The target is the putative bacterial peroxiredoxin Bcp.

Target sequence: MNKIKAGDKAPIFNAKNQDNKDISLYSFGNKTIILYFYPKDMTKGCTIENKEFSELIKEFDILDAVIIGISPDSIESHKKFITKENLKQMLISDSTKEIANSYGVWVEKSMYGRKYMGILRSTFIIKDGIIKEAFYNVKSSGHAEKILNMLKNF

Starting nanobody, numbered sequentially and not by an antibody scheme: QVQLQESGGGLVQAGGSLRLSCAASGSNFRLNNVGWYRQAPGKLRELVAAILSNGIINYADSVKGRFTISRDNAKNTVYLQMNSLKAEDTAVYYCNAIDTDDADQYEYWGQGTQVTVSS

Computed backbone of the complex, before any changes:
Amino acid sequence: MNKIKAGDKAPIFNAKNQDNKDISLYSFGNKTIILYFYPKDMTKGCTIENKEFSELIKEFDILDAVIIGISPDSIESHKKFITKENLKQMLISDSTKEIANSYGVWVEKSMYGRKYMGILRSTFIIKDGIIKEAFYNVKSSGHAEKILNMLKNF
Amino acid sequence: QVQLQESGGGLVQAGGSLRLSCAASGSNFRLNNVGWYRQAPGKLRELVAAILSNGIINYADSVKGRFTISRDNAKNTVYLQMNSLKAEDTAVYYCNAIDTDDADQYEYWGQGTQVTVSS
């Protein structure tokens, strides 16, 4: 199966956010959704990425875009991460990895001579249930601004 | 800045035990993926043991059954318990930490701690 690309239907998701509230793909009306997958709360790269999205949240709000971070971490971990780093965006929990798998970003990795499955850092821009852009193997620093600038040109 | 601090090295008689510790100091860095390496004089640095954030553990064949790697998340510390030590275990032991296996590739090394096994 080919990777998800612009024009494809966004896989439907349901997950709990950091406040134990149910969030789905359709919870936001016709707003643009920025769904970014990151490996793990409180790691250096993920902290950079999440803080940079948080710093730009008002800019995204002006463009009628909702920022949603997603990782396999628990809702309790997300709550701690938000509190520790003063994050403003919503984080949803994908502990079963079903959402990451449906988006094709639960992938084989290797470290210290061992193979394992992990999250491919990625971002999907979704509007009206359709993927507008997909970004794979993303670097943490500078990414949020890149997404914001792209939205300004839509 | 992230700094890794090894401790627990020293001089021990063959057959003895040591426990090495690796901690991150002066930072908010979590020890998620950690590898212990060692380097004896005139030899290449080699991986001894590793513990990944998902709980996967790997050991070099030369230390299986004698060394145990473990983690204490509350103390943000990773340990290497070394039992039944042999003269060939004499080396500088280094802690290596990798943030996540992704495009950023944040990786850190400690300064090393000497382990000397006397016969």
């Amino acid at each position: 199966m080919n990777k998800i690309k612009a024009g494809d239907k966004a896989p439907i998701f349901n997950a709990k956010n950091q406040d134990n509230k149910d969030i789905s793909l359709y919870s936001f009306g016709n707003k643009t959704i920025i769904l970014y997958f990151y490996p793990k709360d409180m790691t250096k790269g993920c902290t950079i990425e999440n803080k940079e999205f948080s710093e730009l949240i008002k800019e995204f709000d002006i463009l009628d875009a909702v920022i949603i971070g997603i990782s396999p971490d628990s809702i309790e971990s997300h709550k701690k991460f938000i509190t520790k780093e003063n994050l403003k965006q919503m984080l949803i929990s994908d502990s079963t990895k079903e959402i990451a798998n449906s988006y094709g970003v639960w992938v084989e990795k290797s470290m210290y001579g061992r193979k394992y499955m992990g999250i491919l850092r990625s971002t999907f821009i979704i509007k009206d249930g359709i993927i507008k852009e997909a970004f794979y193997n993303v670097k943490s620093s500078g990414h949020a601004e890149k997404i914001l600038n792209m939205l300004k040109n839509f | 800045q992230v700094q890794l601090q090894e401790s627990g090295g020293g001089l021990v008689q063959a057959g003895g035990s040591l426990r090495l510790s690796c901690a991150a100091s002066g930072s908010n860095f979590r020890l998620n993926n950690v590898g212990w390496y060692r380097q004896a004089p005139g030899k290449l640095r080699e991986l001894v043991a590793a513990i990944l954030s998902n709980g996967i553990i790997n050991y070099a064949d030369s230390v299986k059954g004698r060394f145990t790697i473990s983690r204490d998340n509350a103390k943000n510390t990773v340990y290497l318990q070394m039992n039944s030590l042999k003269a060939e275990d004499t080396a500088v032991y280094y802690c290596n930490a990798i943030d996540t296996d992704d495009a950023d590739q944040y990786e850190y090394w400690g300064q090393g701690t000497q382990v000397t096994v006397s016969s």

All structures and binding effects here are computed, not measured, and may be mistaken.

The first trial makes D102Q and Y108Q in CDR3, and the prediction is that binding is down from the template (the best design so far, here the starting nanobody). The binder's Asp102 forms a salt bridge with target Arg121, whereas neutral Gln102 only grazes target Ser110. Binder Tyr108's faint contact with target Lys44 also goes. The lost charge pair is a plausible cause, but neither swap is isolated.

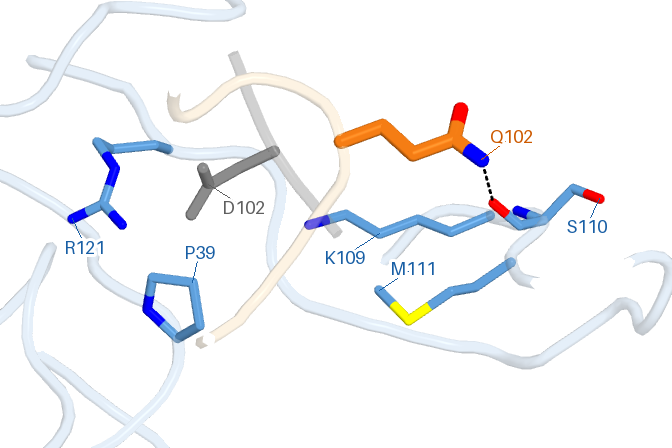
D102Q near target Ser110 and Arg121, with the old side chain gray, the new one orange and target residues blue. Throughout, dashed lines are the polar contacts of just the one model drawn; the text goes by what most predictions agree on, which may be fewer bonds.

The N58R and N96Q variant is predicted to bind less avidly than the template. In the binder's CDR2, Arg58 still hydrogen-bonds to the target's Tyr112 backbone and touches its Arg114. In CDR3, Gln96 keeps the hydrogen bonding to that tyrosine. These contacts do not explain the decline, though placing one arginine beside another may be unfavourable.

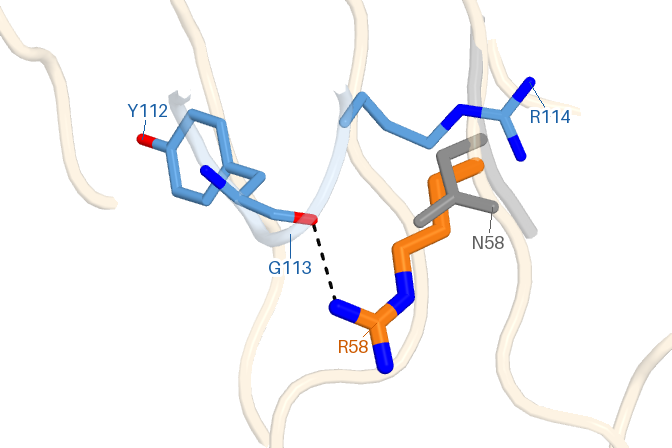
N58R with target Tyr112, Gly113 and Arg114.

Under D99W, the modelled interaction is strongly disfavoured. The binder's Asp99, in CDR3, lies against target Thr43 and Lys44 and hydrogen-bonds to the backbone of Lys44 and Gly45, at the start of a helix. Tryptophan yields no reliable placement, probably because its large ring cannot take over from a small hydrogen-bond acceptor.

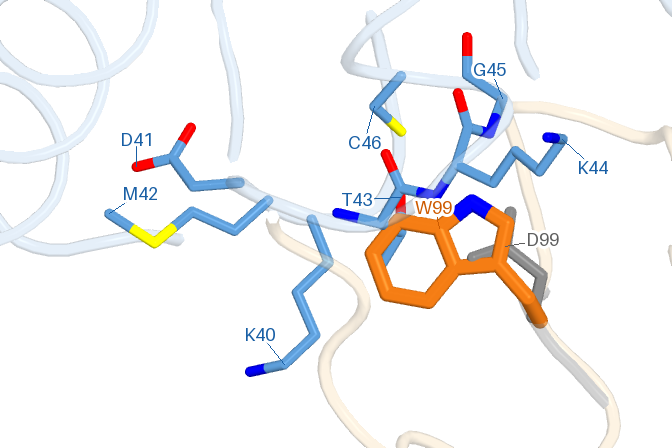
D99W laid onto the template's pose, with target Thr43, Lys44 and Gly45.

If D99A is introduced, binding is expected to weaken sharply. Binder Ala99 makes no lasting contact, and binder Phe29, Asn32 and Thr100 lose touch with target Lys44, Lys40 and Pro39, respectively. Since small and large replacements both fare badly, the aspartate's hydrogen bonds probably matter, beyond any limit on space.

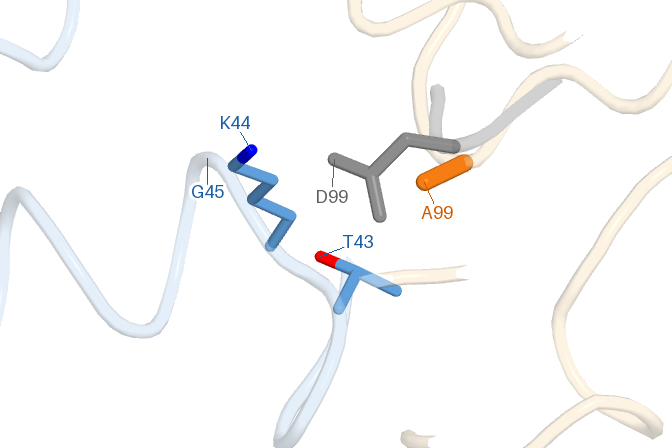
D99A with target Thr43, Lys44 and Gly45.

N33E gives a large predicted loss of affinity. The binder's Asn33, in CDR1, rests against target Met111, and with glutamate the complex cannot be modelled with confidence. A longer, charged side chain may be poorly tolerated beside this nonpolar residue.

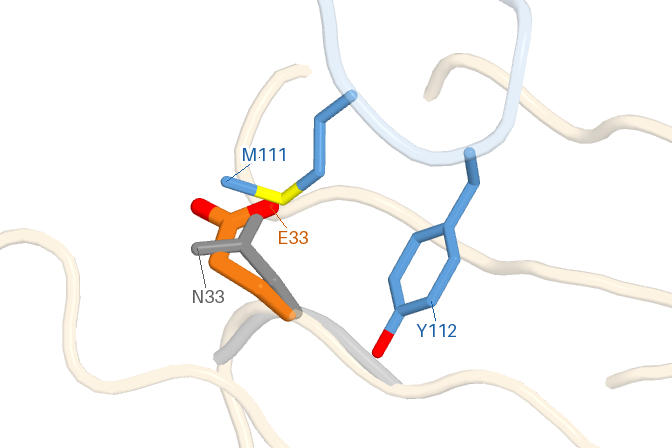
N33E laid onto the template's pose, with target Met111 and Tyr112.

Per the model, G35I probably impairs recognition severely. The backbone of binder Gly35, in CDR1, hydrogen-bonds to target Tyr112, which is also surrounded by binder Tyr37, Leu47 and Ala50. The variant has no dependable binding arrangement, suggesting that isoleucine takes up room the target's ring needs.

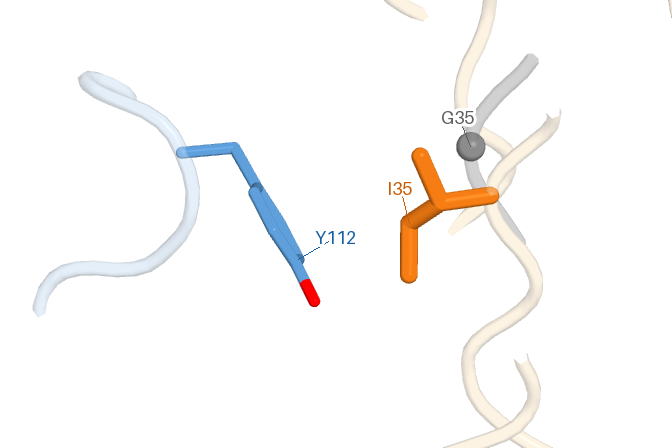
G35I with target Tyr112.

For I98T, the prediction is that binding is down. The binder's Ile98, in CDR3, sits against target Met111 and Tyr112, which the smaller, more polar threonine only brushes. Binder Asn28 and Leu31 gain contacts around target Met42 while others elsewhere are lost, and this shift apparently does not repay the reduced hydrophobic contact.

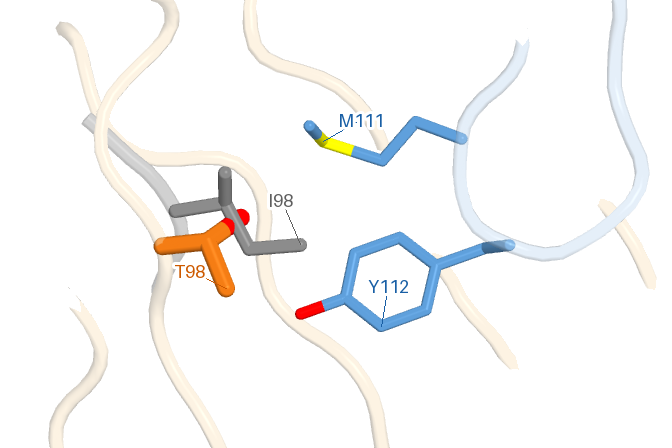
I98T with target Met111 and Tyr112.

The G35K variant is predicted to bind far less avidly than the template. Like isoleucine, lysine in place of binder Gly35 leaves the docking uncertain. That both a flexible, charged side chain and a branched, nonpolar one do this points to a shortage of space beside target Tyr112.

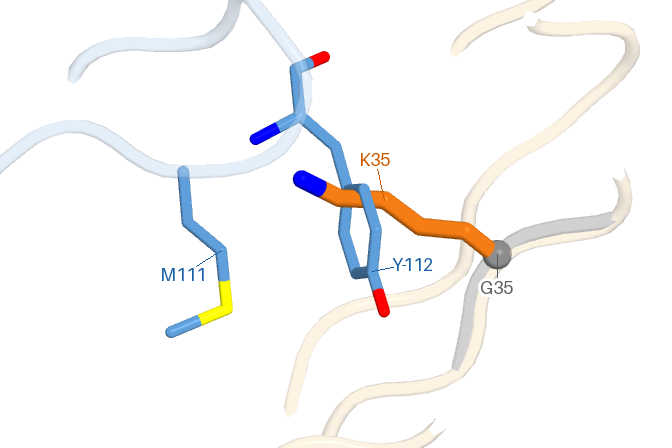
G35K laid onto the template's pose, with target Met111 and Tyr112.

Under L52I, the modelled interaction is favoured, and this variant becomes the template. The binder's Leu52, in CDR2, touches target Met111, Tyr112 and Tyr116, while Ile52 keeps only Met111 and Tyr116. Binder Phe29 also leaves target Lys44. The contacts do not account for the gain, though isoleucine's shape may fit this hydrophobic patch better.

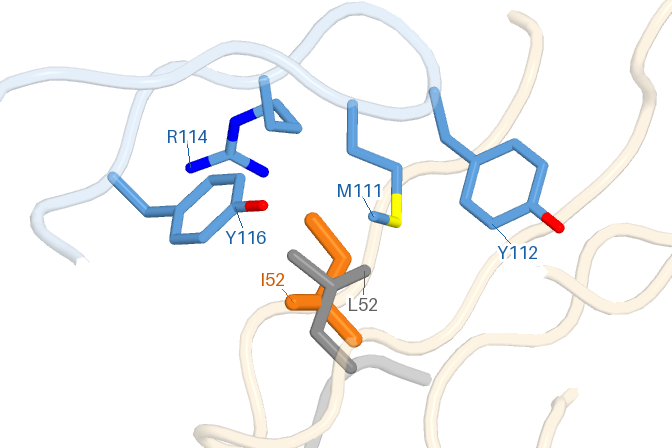
L52I with target Met111, Tyr112, Arg114 and Tyr116.

If I98T is introduced into this new template, binding is expected to weaken sharply. This time binder Thr98 stays against target Met111 and Tyr112, but binder Thr100 loses target Pro39 and Thr43, and the backbone of binder Asp101 loses its hydrogen bond to target Lys109. Binder Asp104 gains a bond to the target's Ser141 backbone. The decline in both backgrounds suggests that position 98 needs isoleucine's nonpolar bulk.

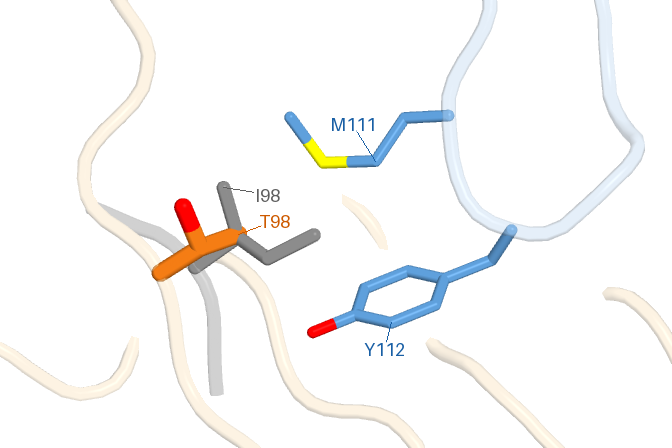
I98T in the L52I background, with target Met111 and Tyr112.

I52F with N58I gives a predicted loss of affinity. Binder Phe52 reaches target Tyr112 and Arg114 as well as Met111 and Tyr116. Binder Ile58 stays against target Arg114 but cannot make the asparagine's hydrogen bond to the Tyr112 backbone, and the backbone bond from binder Ile57 to target Arg114 disappears. This trial alone cannot say which swap is responsible.

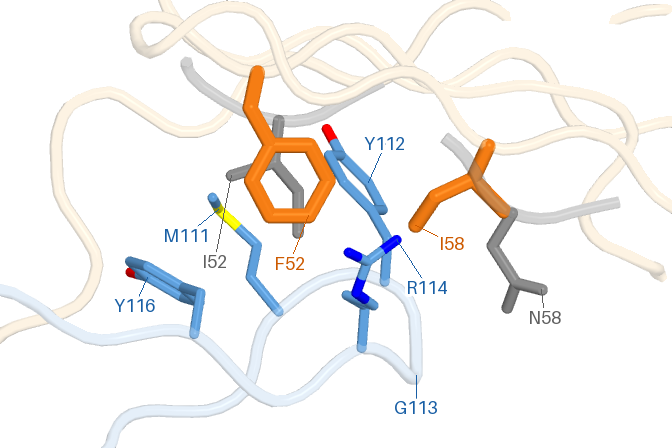
I52F and N58I with target Met111, Tyr112, Arg114 and Tyr116.

Per the model, Y108H probably impairs recognition. In the current template, binder Tyr108 hydrogen-bonds to target Lys44. Histidine makes no persistent contact, perhaps because its shorter side chain cannot reach the lysine.

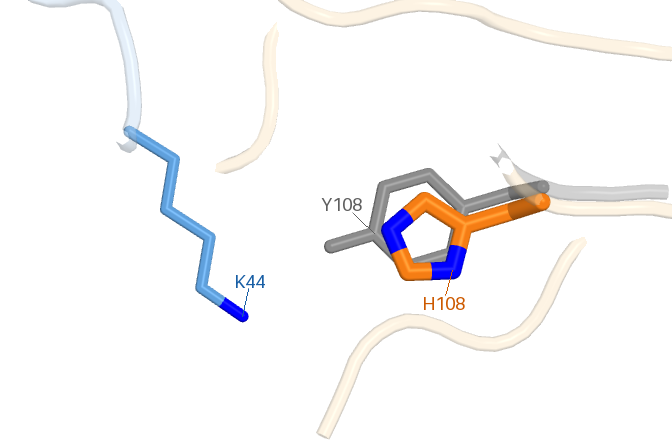
Y108H with target Lys44.

For I56G with Y106K, the prediction is that binding is far down. The binder's Ile56, in CDR2, touches target Arg114, and its Tyr106, in CDR3, lies on target Lys44, Gly45 and Ile48. The variant cannot be placed reliably. Glycine removes a contact surface and lysine brings positive charge toward target Lys44, so either could be responsible.

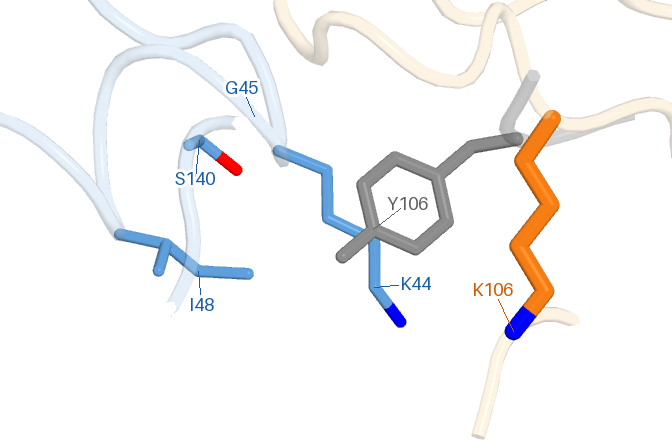
Y106K laid onto the template's pose, with target Lys44, Gly45, Ile48 and Ser140.

The T100N and D101G variant is predicted to bind more avidly than the template and replaces it. In the binder's CDR3, Asn100 keeps the threonine's contacts with target Pro39 and Thr43 and adds a hydrogen bond to Thr43. Binder Asp101 touches target Met111 and hydrogen-bonds to target Lys109 and Tyr116, whereas Gly101 only skims them. Binder Phe29 regains target Lys44, and binder Tyr108 loses its hydrogen bond to it. The new bond at position 100 or glycine's backbone freedom could explain the gain, but their contributions are not separated.

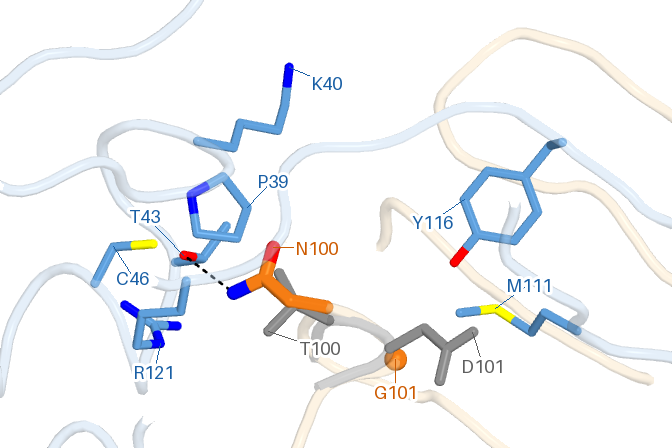
T100N and D101G with target Pro39, Thr43, Met111 and Tyr116.

Under N58I alone, the modelled interaction is essentially unaffected, and the template is retained. Binder Ile58 trades the hydrogen bond to the target's Tyr112 backbone for nonpolar contact with that residue, and stays against target Arg114. Binder Ile57 again loses its bond to that arginine, while CDR1 gains contacts. These hydrogen bonds therefore seem replaceable, which casts suspicion on I52F in the earlier pair, although the template has since changed.

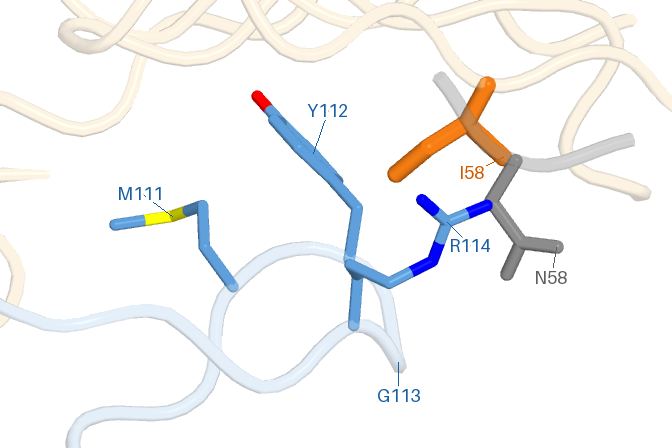
N58I with target Met111, Tyr112, Gly113 and Arg114.

If Y108H is introduced into this template, binding is expected to weaken sharply. Binder Tyr108 here rests against target Lys44 without a hydrogen bond, and histidine again loses the contact, although binder Tyr106 gains a bond to target Ser140. Tyrosine's reach may matter more than any particular bond, but the contacts do not explain the size of the drop.

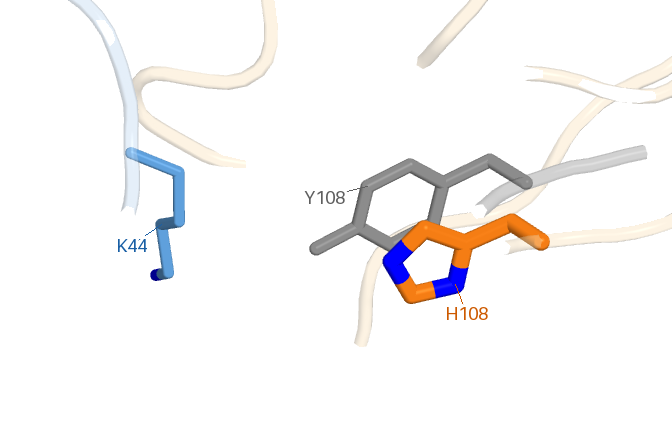
Y108H in the template carrying T100N and D101G, with target Lys44.

D104T gives a predicted loss of affinity. The binder's Asp104, in CDR3, forms a salt bridge with target Arg121 and hydrogen-bonds to both the backbone and side chain of target Ser140. Threonine still touches target Lys139 and Ser140 but makes none of these polar links, which probably depend on the carboxylate.

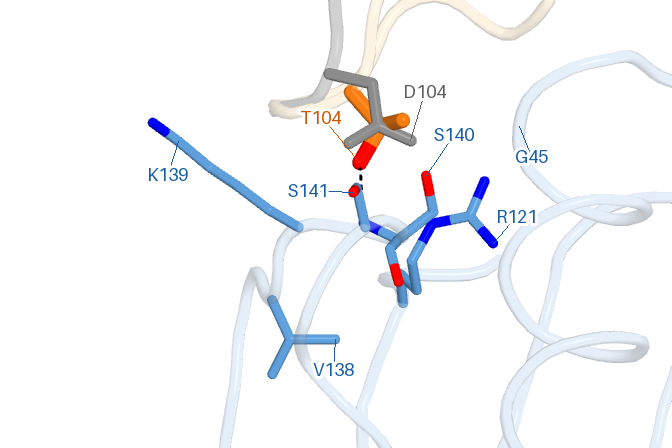
D104T with target Arg121, Lys139 and Ser140.

Per the model, G35A with D104K probably impairs recognition severely. Binder Ala35 touches target Tyr112 but lacks the glycine's backbone hydrogen bond, and the binder's framework residues Tyr37 and Leu47 lose contact with that tyrosine. Binder Lys104 has no stable partner and may be repelled by target Arg121 and Lys139. Both explanations agree with earlier trials, but the loss cannot be assigned to one swap.

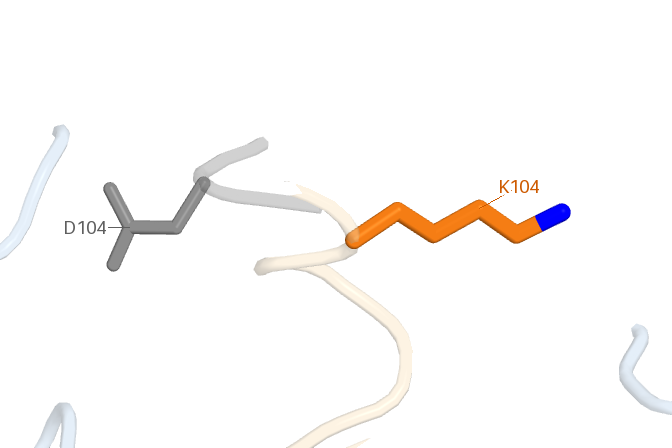
D104K, with the old binder laid onto the new pose and no target residue near enough to draw.

The best design overall carries L52I, T100N and D101G. It is predicted to bind far better than the starting nanobody, and its interface is modelled with confidence.

Final sequence: QVQLQESGGGLVQAGGSLRLSCAASGSNFRLNNVGWYRQAPGKLRELVAAIISNGIINYADSVKGRFTISRDNAKNTVYLQMNSLKAEDTAVYYCNAIDNGDADQYEYWGQGTQVTVSS

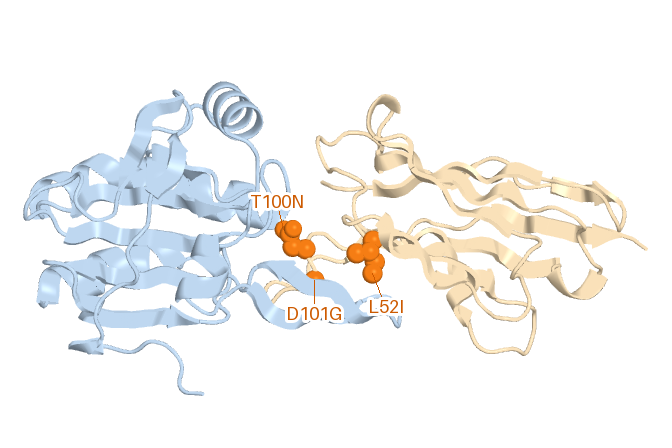
The final complex, with the target pale blue, the binder pale orange and side chains that differ from the start as orange spheres.

Against this target, the predictions favour a binder that makes room for the target's Tyr112 and covers its Met111 with uncharged side chains. That means glycine at binder position 35, asparagine at 33, and isoleucine at 52 and 98. Binder position 58 accepts either asparagine or isoleucine.

In CDR3, the predictions favour aspartate at 99, facing the backbone of target Lys44 and Gly45, and at 104, facing target Arg121 and Ser140. Binder Tyr108 is preferred beside target Lys44, and Asn100 with Gly101 is favoured as a pair. Binder Asp102, which also pairs with target Arg121, and binder Ile56 and Tyr106 appear worth keeping, though each is changed only alongside another swap.

The predictions argue against bulk at binder position 35, glutamate at 33, threonine at 98, histidine at 108, and removal of the carboxylate at 99 or 104. Every variant that adds lysine or arginine to this interface is also predicted to bind more weakly, although most carry a second swap. Extra contacts are not enough in themselves, as Phe52 touches more of the target than Ile52 in a variant predicted to bind less well.